# Side-chain swaps in a minibinder against dihydrodipicolinate reductase

The target was dihydrodipicolinate reductase from Rhodobacterales, or possibly one domain of it: MSDKLIWQRINNVGMFCEQITGKHLTSGGLEFVIYPDGRISGTADGQKFSGSWVWRDGFFCRKAELEGKDLGVDCEVIEISNDQMRYTRDKGMGDSAVVEIGKSVPG

The starting binder had 66 residues: MNVDFDALSREEVKEWIDFFKENGFAKNAAVTYGNYERGEGSEEDFTWAKMMLDTTFELYQLALAQ

A model of the two together, with the target as the first chain:
């Protein structure tokens, strides 16, 4: 049992791909996968979410759509603790959210 | 080797896409760049494609170092 969460920032794309890409990411009504080929797909409260991502200056940056509606670009700080990923919007200055890091998707 | 992907010309972007085109990440960059060339996208799409190539290159370099 962990006494407390200790968050480690992911600072490079290699570590990001090793730790995060290709795995199910979930929290409540949110389910998605960040693929090692630059795609993002999932659902948020039953609505289809899709996009693409790049790695820049230590940030995960994504360009996304929800049900075809453009959500724009956001660059985020990515942190890991055990089987959890925390992402903090607006290059770390915005709101945070936490997802569980689950199983790798097939192939 | 250092490459300034933000400074690439349209011709250089095409060359890098062709170099990486068996890589799935580069194929996604090719789609984004194609939209820009057809006038269906924006300068932001061109910038995004260059950032995708930058990310691809970083991954390529890490793979070579293994």
């Amino acid at each position: 049992m962990s006494d407390k969460l200790i968050w480690q920032r992911i600072n490079n794309v290699g570590m990001f791909c090793e730790q995060i890409t290709g795995k199910h990411l979930t929290s409540g009504g949110l389910e998605f996968v960040i693929y090692p080929d630059g795609r993002i797909s999932g659902t948020a409260d039953g609505q289809k979410f899709s996009g693409s991502w790049v790695w820049r200056d230590g940030f995960f940056c994504r360009k996304a759509e929800l049900e075809g509606k453009d959500l724009g670009v956001d660059c985020e700080v990515i942190e890991i603790s055990n089987d959890q990923m925390r992402y903090t919007r607006d290059k770390g200055m915005g709101d945070s959210a936490v997802v569980e890091i689950g199983k790798s998707v097939p192939g | 080797m250092n490459v300034d992907f933000d400074a690439l010309s349209r011709e250089e972007v095409k060359e890098w896409i062709d170099f990486f085109k068996e890589n799935g990440f580069a194929k996604n960059a090719a789609v984004t760049y194609g939209n820009y060339e057809r006038g269906e996208g924006s300068e932001e799409d061109f910038t995004w494609a260059k950032m995708m190539l930058d990310t691809t290159f970083e991954l390529y370099q890490l793979a070579l170092a293994q």

The site centred on target strand residues Ser52 to Arg56 and Cys61 to Lys63, flanked by the Pro36 to Arg39 segment and a helix bearing Val13 and Cys17. The binder's third helix supplied most contacts, with others from its second helix and loops. All structures were computed, and each reported effect rests on a model's assessment of the interface rather than on measurement.

Every swap was made in the binder, and each mutant was built from, and compared with, the best design so far.

## 1. Phe25 to Lys and Thr55 to Ser

This pair was predicted to be severely damaging. Loop residue Phe25 had rested against target Asp37, Gly38 and Trp53, while Thr55, in helix 3, had hydrogen-bonded to the backbone of target Trp55. Lysine adds charge and serine lacks threonine's methyl group, but the mutant could not be placed reliably, and neither swap could be singled out.

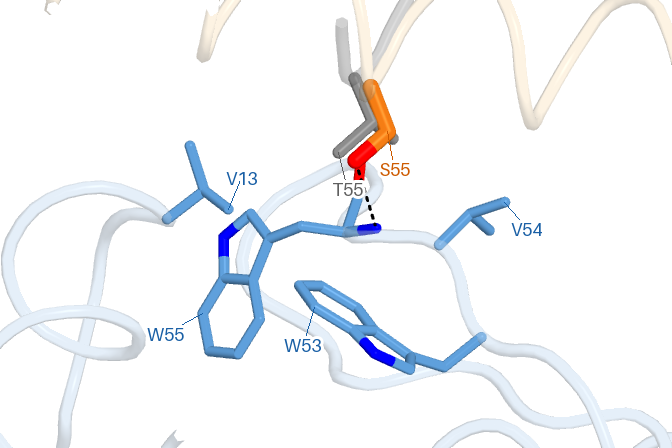
Thr55 to Ser, with the old side chain gray, the new one orange, and target Val13, Trp53, Val54 and Trp55 blue. Here and below, any dashes link polar atoms that lie close in one sampled model; the description keeps to bonds found in a majority of the models.

## 2. Glu37 to Arg and Phe57 to Asn

The modelled interface deteriorated sharply. Neither Glu37 in helix 2 nor Phe57 in helix 3 had touched the target consistently, yet no dependable binding mode emerged. The contacts did not explain this, although reversing a charge or removing a hydrophobic ring might have disturbed the binder's fold.

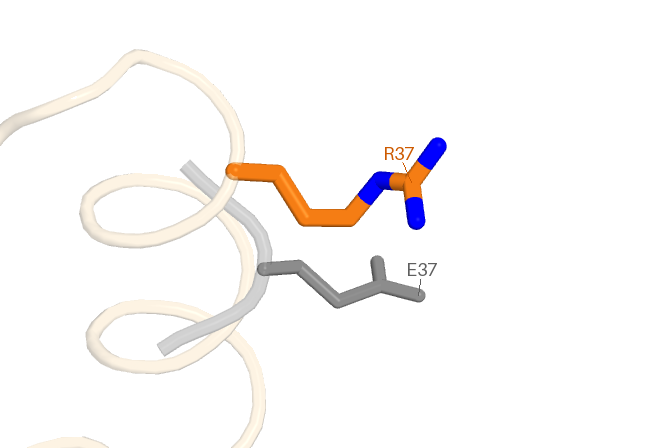
Glu37 to Arg, overlaid on the earlier pose, with no target residue close enough to draw.

## 3. Asp54 to Phe

This swap was predicted to destabilize the complex. Asp54, in helix 3, had formed a salt bridge with target Arg56, whereas the uncharged ring only grazed target Trp55. So little packing probably could not repay the lost charge pairing.

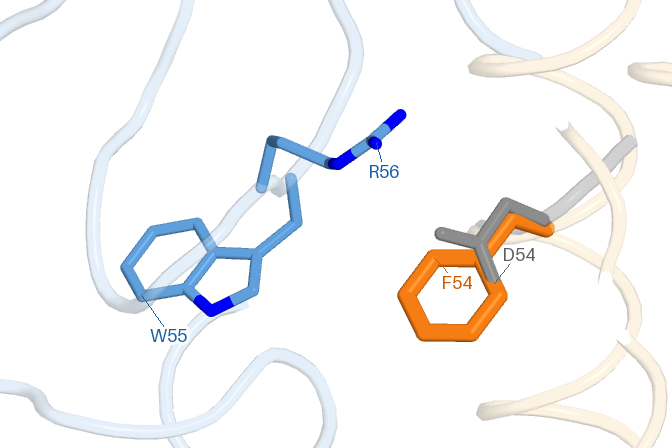
Asp54 to Phe beside target Trp55 and Arg56.

## 4. Phe25 to Val and Glu37 to Arg

The mutant was expected to be a much weaker binder, and its position on the target was uncertain. Valine has less reach than the ring that had met target Asp37, Gly38 and Trp53. However, Arg37 had also appeared in mutant 2, so either swap could have been responsible.

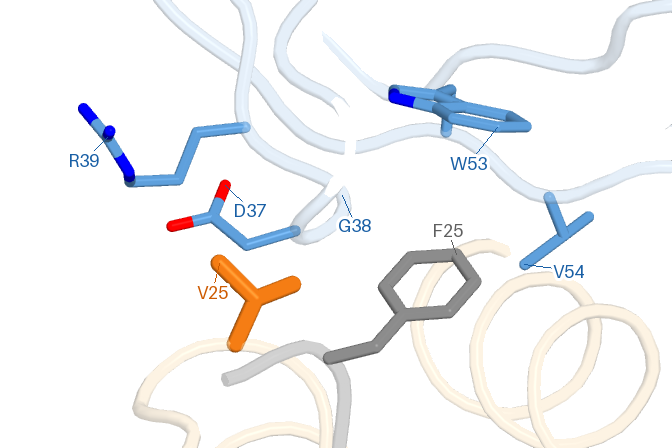
Phe25 to Val, overlaid on the earlier pose, near target Asp37, Gly38, Arg39, Trp53 and Val54.

## 5. Trp48 to Phe and Asp54 to Trp

Together these swaps made the modelled interaction far weaker, leaving no reliable pose. Trp48, in helix 3, had hydrogen-bonded to target Ser52 and lain across Trp53, Val54, Cys61, Arg62, Lys63 and Val73. Phenylalanine is smaller and lacks the indole NH, while tryptophan at position 54 cannot form a salt bridge with target Arg56. Both losses plausibly contributed.

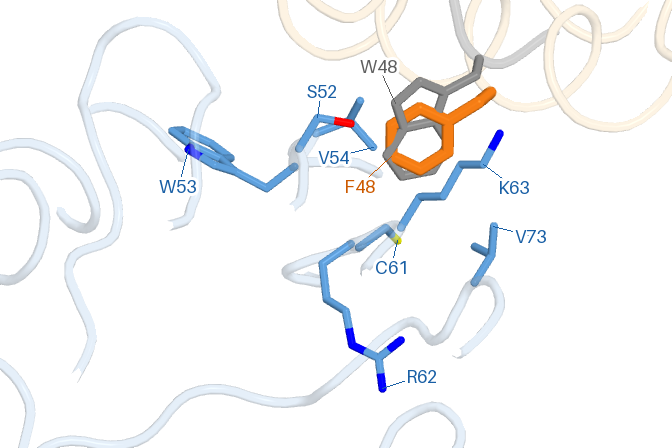
Trp48 to Phe among target Ser52, Trp53, Val54, Cys61, Arg62, Lys63 and Val73.

## 6. Leu59 to Trp

A large destabilization of the complex was predicted. Leu59, in helix 3, had fitted against target Val13 and Cys17, but tryptophan kept only Cys17. Binder Phe25 also lost its packing on target Asp37, Gly38 and Trp53, suggesting that the bulky ring had shifted the binder.

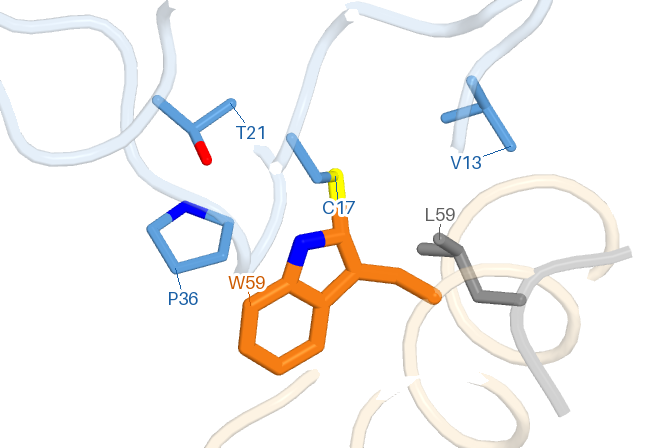
Leu59 to Trp near target Val13, Cys17, Thr21 and Pro36.

## 7. Asp54 to Met and Thr55 to Glu

The combination was predicted to be highly damaging, and no trustworthy arrangement was found. Methionine removed the charge that had paired with target Arg56, and glutamate put a longer, charged group where threonine had bonded to the backbone of target Trp55. Their effects could not be separated.

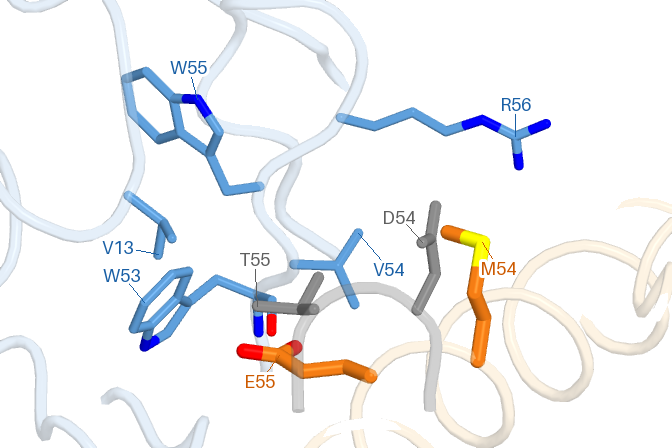
Thr55 to Glu and Asp54 to Met, with target Val13, Trp53, Val54, Trp55 and Arg56.

## 8. Phe25 to Trp and Thr55 to Ile

Here the modelled interface deteriorated greatly. Tryptophan enlarged the ring that had faced target Gly38 and Trp53, and isoleucine lacked the hydroxyl with which threonine could bond to the target backbone. Without a dependable pose, crowding and lost hydrogen bonding both remained conjectures.

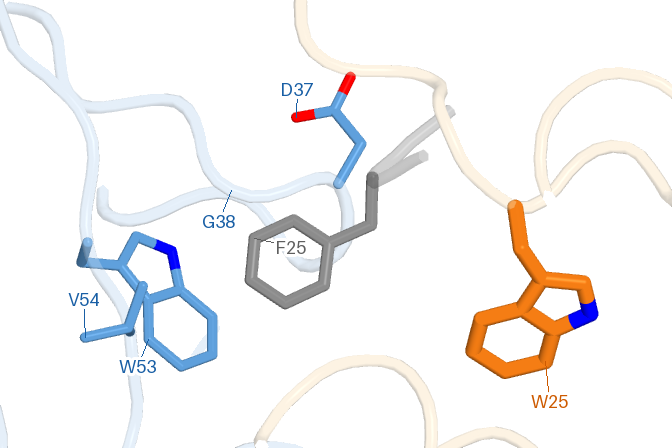
Phe25 to Trp, overlaid on the earlier pose, near target Asp37, Gly38, Trp53 and Val54.

## 9. Phe46 to Leu

This swap was predicted to be advantageous. Neither side chain at this helix 3 position made lasting contact with the target, but binder Asn28 gained packing against target Arg39. The smaller hydrophobic residue may have acted indirectly, by adjusting how the binder's helices sat together. Leu46 was carried forward in the new best design so far.

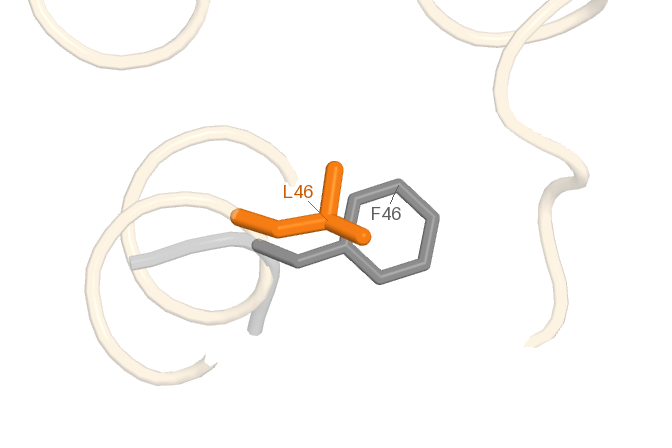
Phe46 to Leu, with no target residue close enough to draw.

## 10. Met52 to His

The modelled interaction became much weaker. Histidine, like methionine, touched target Val54 from helix 3. Binder Asn28 meanwhile exchanged its packing on target Arg39 for a hydrogen bond to the Gly38 backbone. These modest changes hardly explained the drop, though a rigid, polar ring probably suits a valine surface less well than flexible methionine.

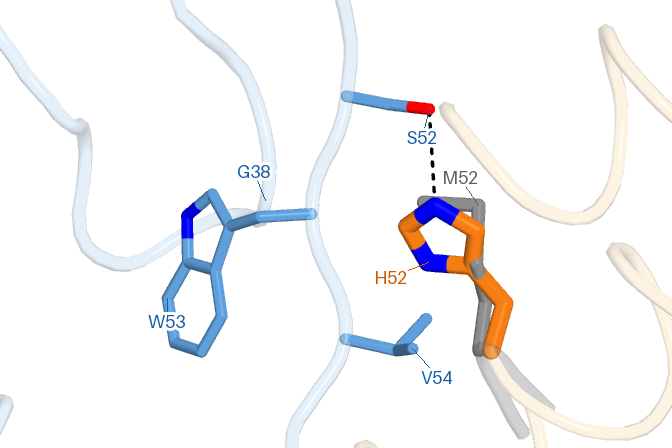
Met52 to His near target Gly38, Ser52, Trp53 and Val54.

## 11. Phe25 to Ser and Leu62 to Glu

A far weaker binder was expected, and the model settled on no convincing placement. Serine removed the ring lying against target Asp37, Gly38 and Trp53. Glutamate introduced charge where Leu62, in helix 3, had brushed target Val13 and Gly14. Either loss of hydrophobic surface might have mattered.

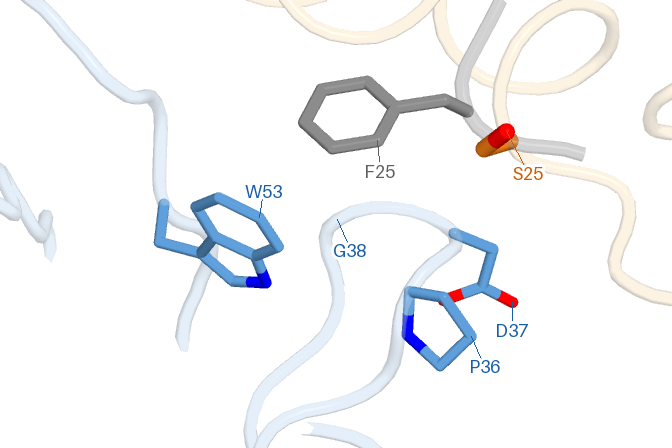
Phe25 to Ser near target Pro36, Asp37, Gly38 and Trp53.

## 12. Phe25 to Tyr

Adding this hydroxyl group was predicted to be damaging. Tyr25 made no persistent target contact, and binder Asn28 lost its hydrogen bond to the backbone of target Asp37, although binder Lys27 now leaned on that residue. The larger, more polar ring apparently favored a different seating of the loop and helix 2.

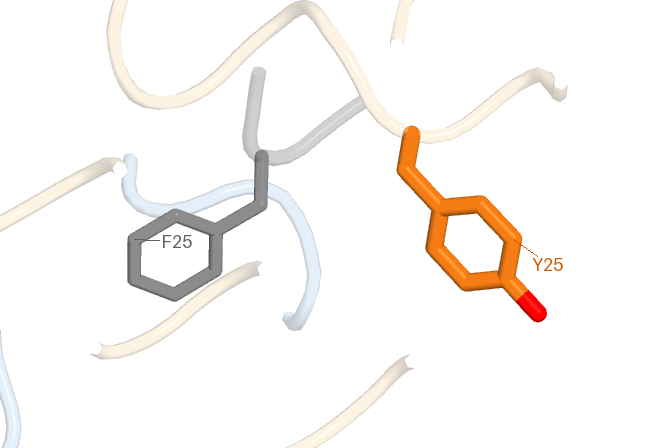
Phe25 to Tyr, with the old binder overlaid on the new pose and no target residue close enough to draw.

## 13. Phe25 to Met and Ala26 to Lys

The modelled interface improved. Met25 gave up the phenylalanine's contacts, and position 26, in helix 2, made no steady contact before or after. Instead, binder Lys27 and Asn28 packed against target Asp37. Asn28 also left target Arg39 and moved its backbone hydrogen bond from Asp37 to Pro36.

The gain may have come from this reseating, since Asn28 retained a backbone partner, unlike in mutant 12. Neither swap was tested alone, and both were carried forward with Leu46 in the best design so far.

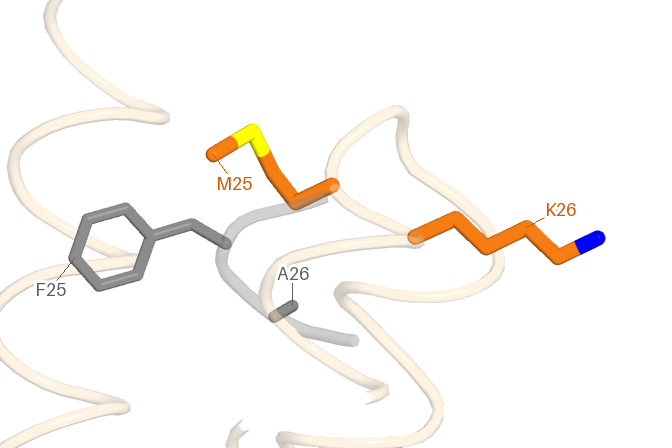
Phe25 to Met and Ala26 to Lys, with the old binder overlaid on the new pose and no target residue close enough to draw.

## 14. Val31 to Pro

Proline was predicted to destabilize the complex severely. Val31, in helix 2, had packed against target Asp37 and Arg39, and both contacts disappeared. Because proline cannot donate a backbone hydrogen bond, it may also have distorted the helix.

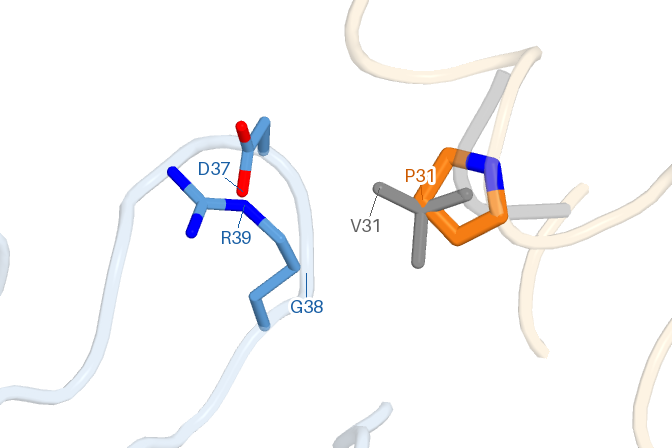
Val31 to Pro beside target Asp37, Gly38 and Arg39.

## 15. Leu59 to His

This mutant was expected to be a weaker binder. Histidine preserved leucine's contacts with target Val13 and Cys17, so the difference probably lay in their quality: a flat, polar ring is a poorer match for this nonpolar patch.

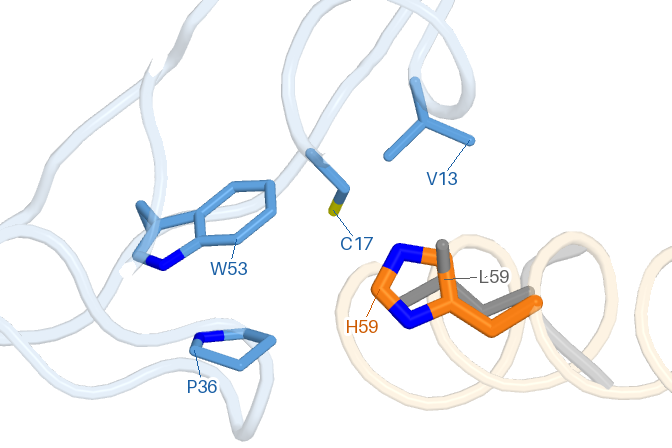
Leu59 to His near target Val13, Cys17, Pro36 and Trp53.

## 16. Asp45 to Pro and Leu59 to Trp

The modelled interaction weakened greatly. Proline, in helix 3, abolished the salt bridge from Asp45 to target Lys63. Trp59 again lost target Val13, touching Cys17 and Pro36. Binder Thr55 gained packing on target Trp55, while binder Met52 lost target Ser52. Since Trp59 alone had been very damaging in mutant 6, proline's share was unclear.

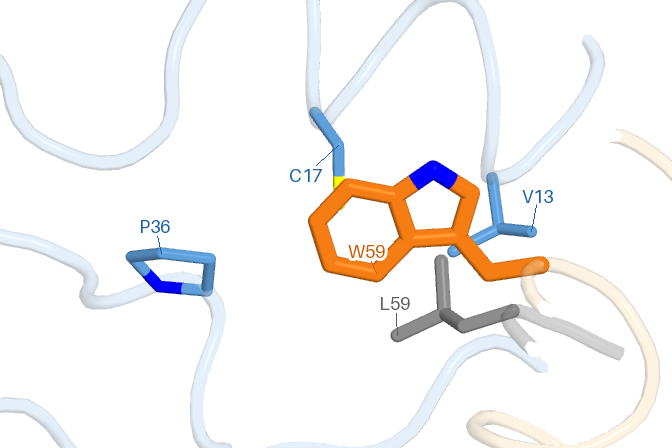
Leu59 to Trp beside target Val13, Cys17 and Pro36.

## 17. Asn28 to Gly

Removing this side chain was predicted to be very damaging. Asn28, in helix 2, had hydrogen-bonded to the backbone of target Pro36 and packed on Asp37, whereas glycine merely skimmed Asp37. A polar anchor was probably lost, and glycine may also have loosened the helix.

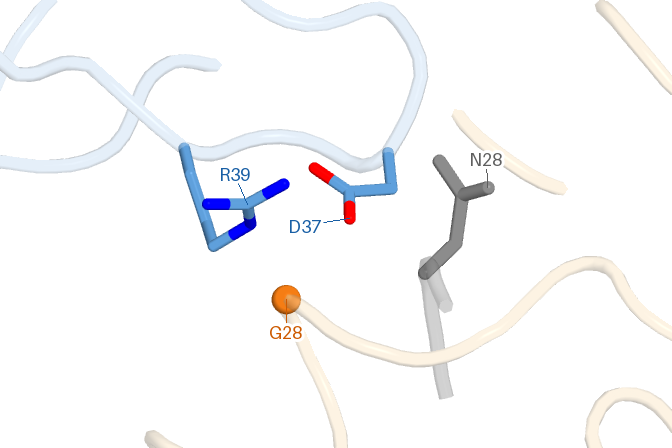
Asn28 to Gly, with the old binder overlaid on the new pose, near target Asp37 and Arg39.

## 18. Asn35 to Val and Met51 to Glu

These swaps were predicted to be tolerated, with essentially no change, and were not retained. Position 35, in helix 2, stayed in marginal contact with target Ser52. In helix 3, Glu51 kept methionine's packing on target Val54 and replaced its packing on Arg56 with a salt bridge. Binder Asp6 and Asp54 lost their bridges to that arginine, while binder Glu44 gained one to target Lys63. The gains and losses seemed to cancel.

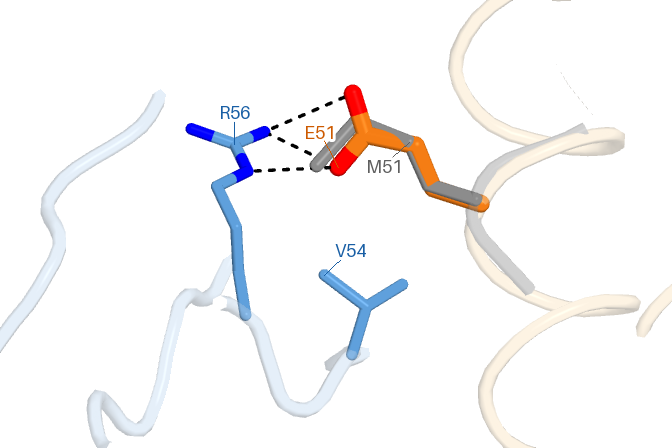
Met51 to Glu beside target Val54 and Arg56.

## 19. Leu59 to Lys

The modelled interface deteriorated drastically, and the binder could no longer be positioned with confidence. Placing a charge where leucine had covered target Val13 and Cys17 was probably costly, because this nonpolar patch offers little to replace lysine's surrounding water.

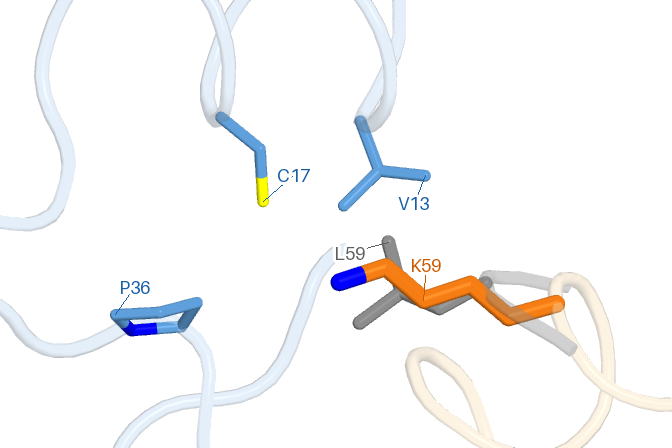
Leu59 to Lys, overlaid on the earlier pose, near target Val13, Cys17 and Pro36.

## The final design

Mutant 13, carrying Met25, Lys26 and Leu46, was the best overall: MNVDFDALSREEVKEWIDFFKENGMKKNAAVTYGNYERGEGSEEDLTWAKMMLDTTFELYQLALAQ

Its interface was modelled with confidence, and it was expected to be a much stronger binder than the starting design. None of the three new side chains steadily touched the target, so their benefit was presumably indirect.

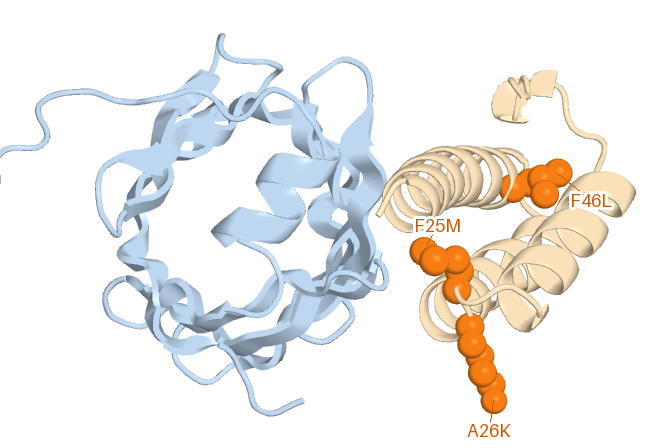
The final complex, with the target pale blue, the binder pale orange, and side chains differing from the start as orange spheres.

## What the target wants from a binder

The predictions favor a helix laid along the target's strands. Binder Trp48 supplied a broad ring and a hydrogen bond to target Ser52, and Thr55 a small polar group at the target Trp55 backbone, although neither was changed alone. Flexible, nonpolar methionine at position 52 suited target Val54. Leucine at position 59 suited target Val13 and Cys17 better than bulky, polar or charged replacements.

Around this core, the predictions favor acidic partners for target Arg56, supplied by binder Asp6 and Asp54 or alternatively Glu51, while binder Asp45 paired with target Lys63. Against the target's Pro36 to Arg39 segment, they favor hydrogen-bonding asparagine at binder position 28 and compact valine at 31. Position 25 needed no direct contact when methionine was accompanied by Lys26.

The predictions argue against proline or glycine at the contact positions of helix 2, histidine at 52, tyrosine at 25, and removing the charge at 54 without supplying another partner for target Arg56.